# Editing a minibinder against a Pantoea peptidylprolyl isomerase

The target is a peptidylprolyl isomerase from Pantoea: MNQSDVLKMELESGTVTIQLFSDLAPRHVERIKALVQAGFYEGMPFARVMKDFMVQTGDPVKVSRAGHWRLPVLDAEFSSLPFERGTVGMARSKHPNSATHQFFITTSRAKYLDQKYTVFGKVADGMQFVEQLHYGEHETGAVANPEKIKRLILA

The starting binder is: GESAGDAYYNLGYVSIANIRLMSREEQEELLRSKQNQLADPDLGLTESVRRFAESQVKKVKKVLAE

Every structure and binding effect described here is predicted by computation, not measured.

## E2W and L11I

Together, E2W and L11I are predicted to diminish binding, so the starting design remains the baseline. Binder W2 finds no lasting partner. I11 keeps leucine's place against target F53, F104 and Y117, trading M54 for A91 and L113, while binder Y13 leaves target F53. These contacts do not clearly explain the decline.

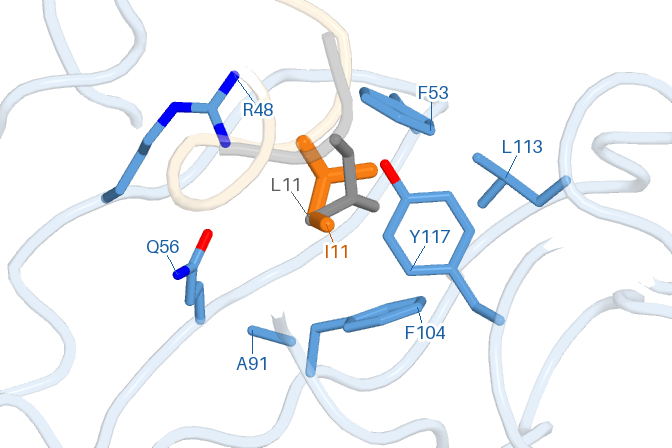
L11I beside target F53, F104 and Y117, with the old side chain gray, the new one orange and target residues blue. These views use one predicted model apiece and draw its polar contacts as dashes; the text counts only contacts that most of the models share.

## Y9R and F52M

The predicted effect of Y9R with F52M is positive, and this design becomes the baseline. Binder R9 keeps the backbone hydrogen bond to target R92 and adds one to Q56. In helix 3, M52 retains target M50 but gives up H138 and E139, while binder S48 gains a hydrogen bond to target K51. The new bonds may outweigh the lost packing.

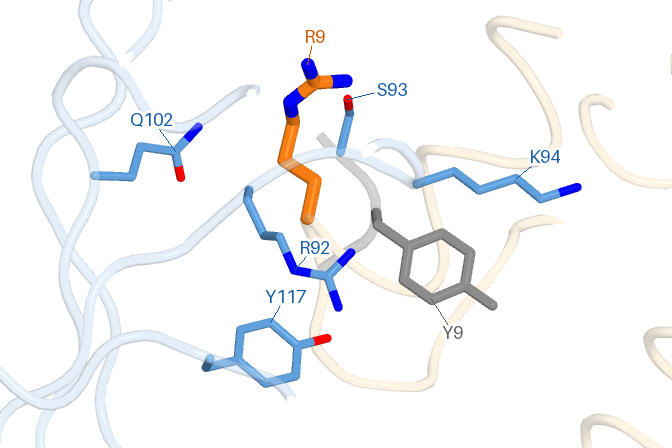
Y9R near target R92, S93 and K94.

## N10L, L11F and E29R

Combining N10L, L11F and E29R is predicted to diminish binding sharply. The binder shifts, and L10 takes over target F104 from position 11, abandoning asparagine's backbone bond to target R48. The adjacent hydrophobic residues may compete for one pocket. Binder R29 has no stable contact.

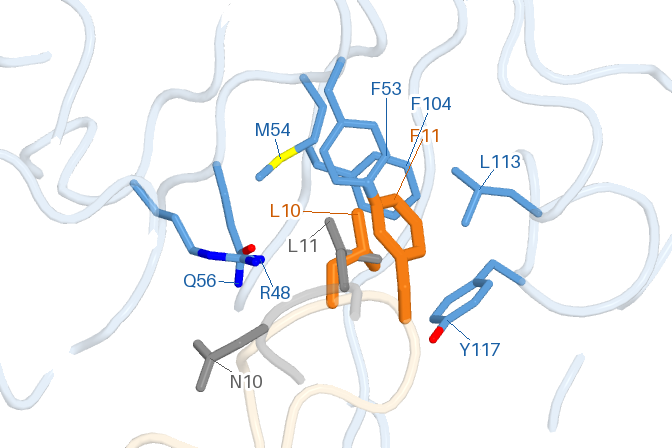
L11F and N10L among target F53, M54, F104 and Y117.

## N10L and R51K

Pairing N10L with R51K has a negative predicted effect. Here L10 preserves the backbone bond to target R48, but the lysine loses arginine's hydrogen bond and packing with target H138. Binder Y8 also leaves target R92 and Y117, and either loss could matter.

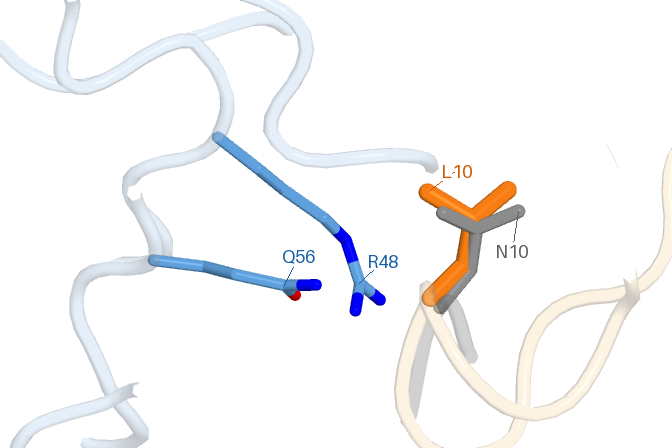
N10L beside target R48 and Q56.

## R9N, L11W and L43F

The design with R9N, L11W and L43F is predicted to diminish binding greatly. It cannot be placed reliably on the target, so its contacts are unknown. Tryptophan may be too large for the pocket that holds binder L11.

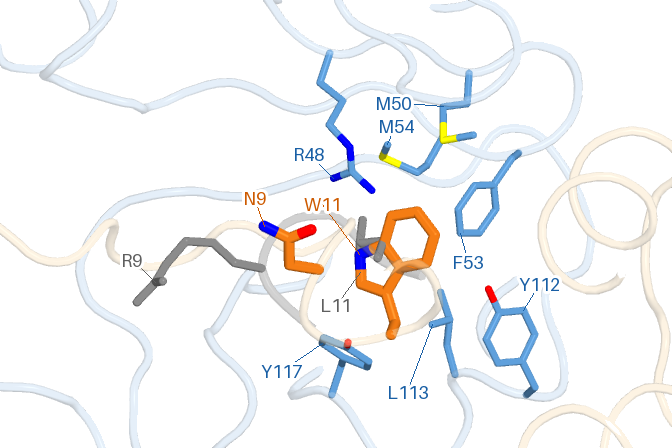
L11W and R9N with target F53, M54 and Y117.

## L11D and L43D

For L11D with L43D, the predicted effect is strongly negative. No dependable bound arrangement emerges. Baseline L11 fills the aromatic pocket and L43 rests on target Y112, nonpolar settings where burying a charge is probably costly.

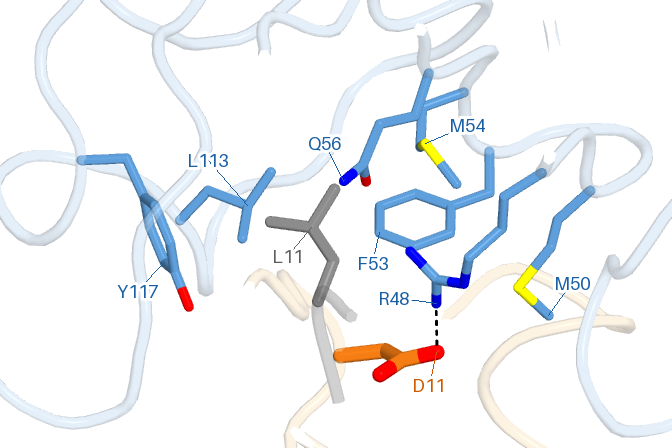
L11D with target R48, F53 and Y117.

## T46H, M52R and S55N

A large negative effect is predicted for T46H, M52R and S55N. Binder R52 adds hydrogen bonds to the target backbone at K51 and H138, and the other edited residues keep their partners. However, binder V49 loses target F53 and binder D42 loses target K111. Extra polar bonds may not repay disturbed packing.

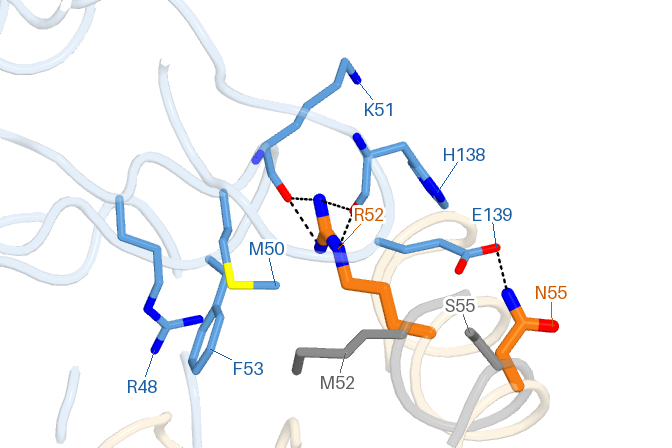
M52R and S55N near target M50, H138 and E139.

## Y8F and D42M

Y8F and D42M are jointly predicted to diminish binding. Lacking the hydroxyl, binder F8 no longer lies against target Y117, although its backbone bond survives. M42 loses aspartate's backbone bond to target K111. Either change may be responsible.

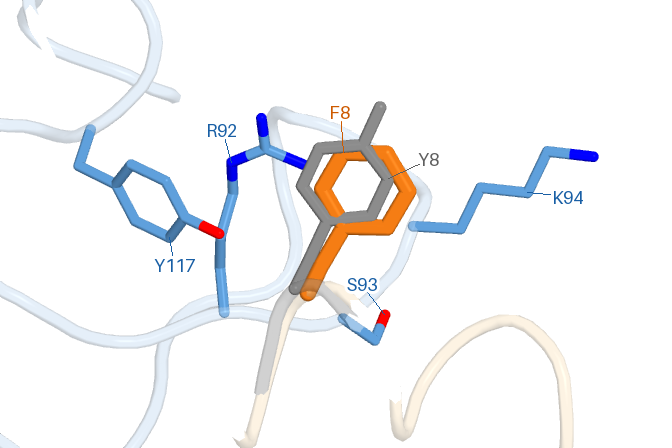
Y8F beside target R92, S93, K94 and Y117.

## L11M and T46L

With L11M and T46L, predicted binding diminishes steeply. The binder's placement is too uncertain to interpret. In the baseline, T46 hydrogen-bonds to the backbone of target D52, which a leucine side chain cannot do.

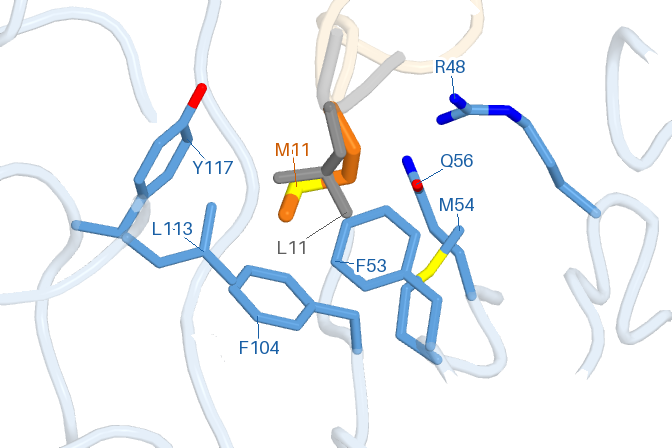
L11M with target F53, F104 and Y117.

## E2W, A4F and L11I

E2W, A4F and L11I together are predicted to boost binding, and all three join Y9R and F52M in the baseline. Two nearly idle positions now engage a further patch: W2 lies against target R70, L71 and P72, and F4 against target W69 and R70. I11 occupies the aromatic pocket, its backbone bonding to target R48 and Q56.

E2W and L11I fared poorly earlier, which suggests that F4 helps seat W2. The baseline also differs, however, so A4F cannot take sole credit.

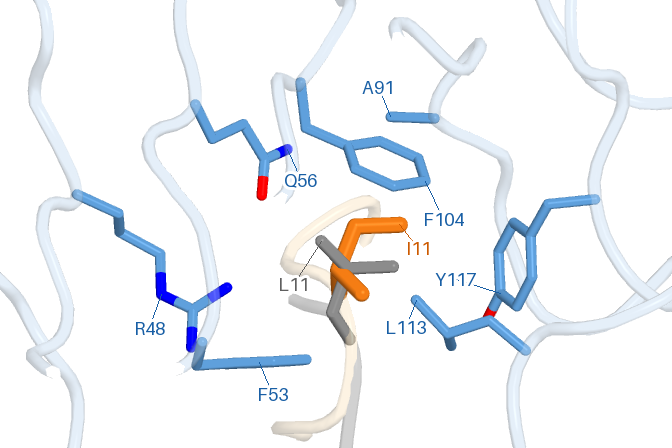
L11I among target R48, F53, Q56 and F104.

## G1M and E26D

G1M with E26D leaves predicted binding essentially unchanged, and neither edit is kept. Binder D26 preserves the salt bridge to target K94. M1 loses glycine's backbone bond to target V73, perhaps offset by binder D6 reaching target P60 and T100, though it also nears the like-charged D59.

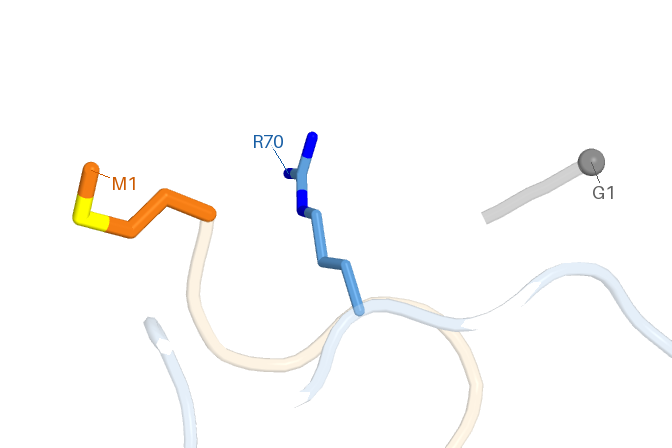
G1M near target R70, with the old binder laid onto the new pose.

## S3H, L43V and M52S

The predicted effect of S3H, L43V and M52S is strongly negative. Binder H3 has no lasting partner, and V43 still meets target Y112. S52 exchanges packing against target M50 and F53 for a hydrogen bond to the E139 backbone, plausibly leaving a nonpolar surface poorly covered.

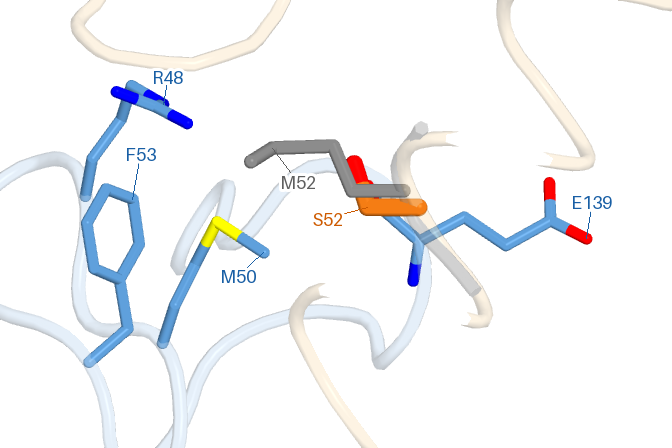
M52S near target M50, F53 and E139.

## Y13Q, R51T and S55N

Y13Q, R51T and S55N are predicted to diminish binding substantially. Binder Q13 trades packing against target T140 for a bond to the E139 backbone. T51 and N55 lose their predecessors' hydrogen bonds to target H138 and E139, probably loosening helix 3 from that loop.

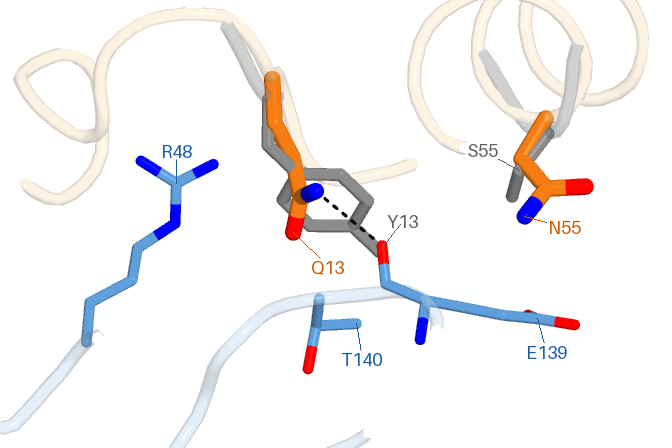
Y13Q and S55N near target E139 and T140.

## G1M, R9F and T46P

A negative effect is predicted for G1M, R9F and T46P. These edits remove hydrogen bonds to the target backbone at V73, S98 and D52, respectively. New packing against target Q102 and Y112 apparently fails to compensate.

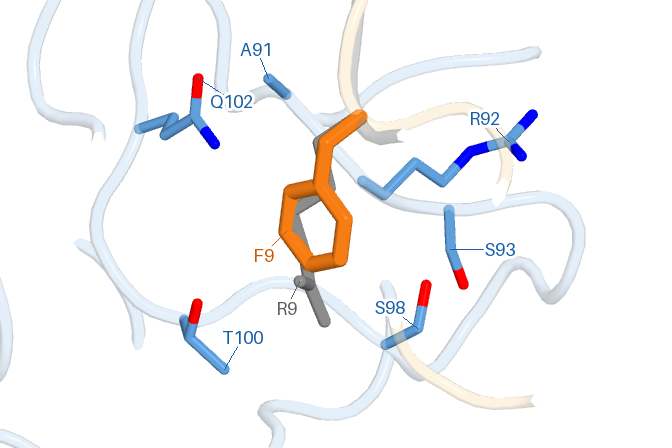
R9F among target R92, S93, S98 and Q102.

## E26D and E29D

The predicted effect of E26D with E29D is neutral, and the baseline stands. In helix 2, D26 still pairs with target K94, which D29 only grazes. This salt bridge seems to tolerate a shorter acid.

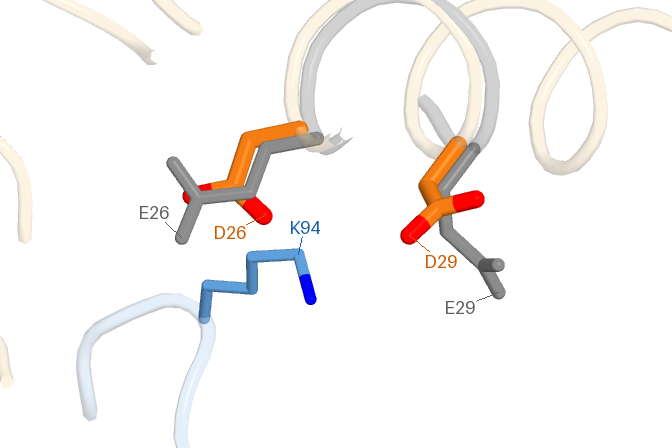
E26D and E29D beside target K94.

## S3Q, R9P and V49L

S3Q, R9P and V49L are predicted to diminish binding severely. The binder repositions, with P9 entering the aromatic pocket and I11 losing target R48 and F53. Proline's rigid ring and missing backbone NH may put the loop out of register. Binder L49 keeps valine's partners, and Q3 has none.

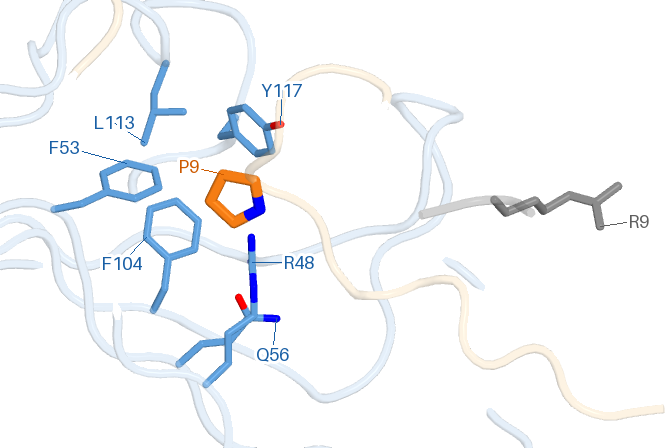
R9P near target F53, F104 and Y117, with the old binder laid onto the new pose.

## R9Y, N10A and D42P

For R9Y, N10A and D42P, the predicted effect is large and negative. No trustworthy placement is available to explain it. The edits remove side chains that meet target S98 and R48, although tyrosine at position 9 is compatible with the starting complex.

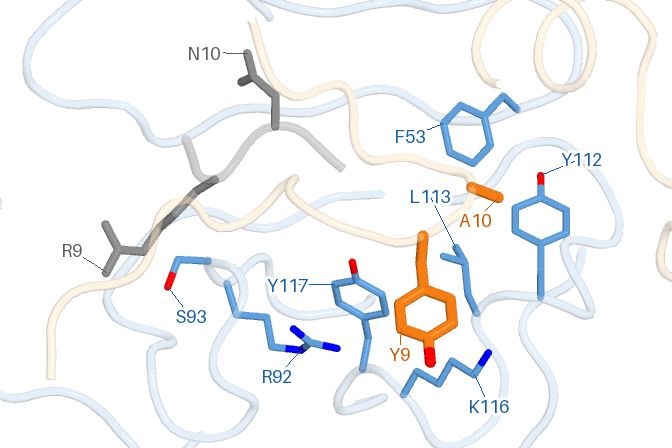
R9Y and N10A with target R92, S93 and Y117, the variant laid onto the earlier design's pose.

## What the target wants

The best design carries E2W, A4F, Y9R, L11I and F52M, which together are predicted to boost binding greatly over the start, with a confidently modelled interface.

Its sequence is: GWSFGDAYRNIGYVSIANIRLMSREEQEELLRSKQNQLADPDLGLTESVRRMAESQVKKVKKVLAE

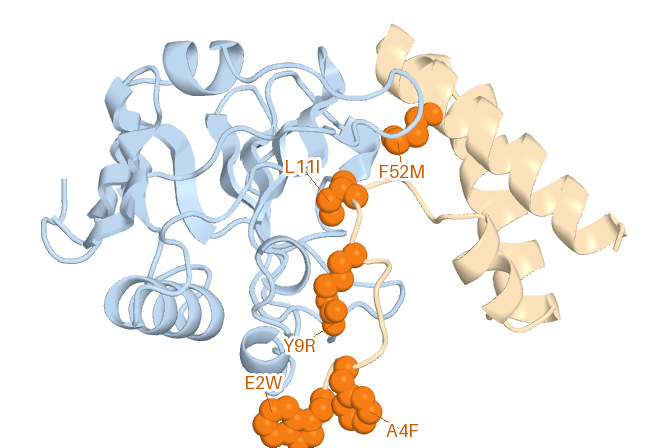
The final complex, with the target pale blue, the binder pale orange and side chains that differ from the start as orange spheres.

Because the edits come in groups, preferences at single positions are inferences. The predictions favor a branched aliphatic residue at binder position 11, in the pocket of target F53, F104 and Y117. Nearby, binder R9 reaches target S98, and the loop's backbone bonds to target R48 and Q56. Aromatic residues at binder positions 2 and 4 extend the interface over target W69 to P72.

Further along, the predictions favor nonpolar side chains at binder positions 43, 45, 49 and 52, covering target Y112, F53 and M50. Binder T46, R51 and S55 supply hydrogen bonds to target D52, H138 and E139, and either acid at position 26 suits target K94.

Designs are predicted to fare worse with aromatic bulk, charge or methionine at binder position 11, leucine at 10, proline at 9, or a polar residue at 52, and when they give up the side-chain hydrogen bonds at 46 or 51.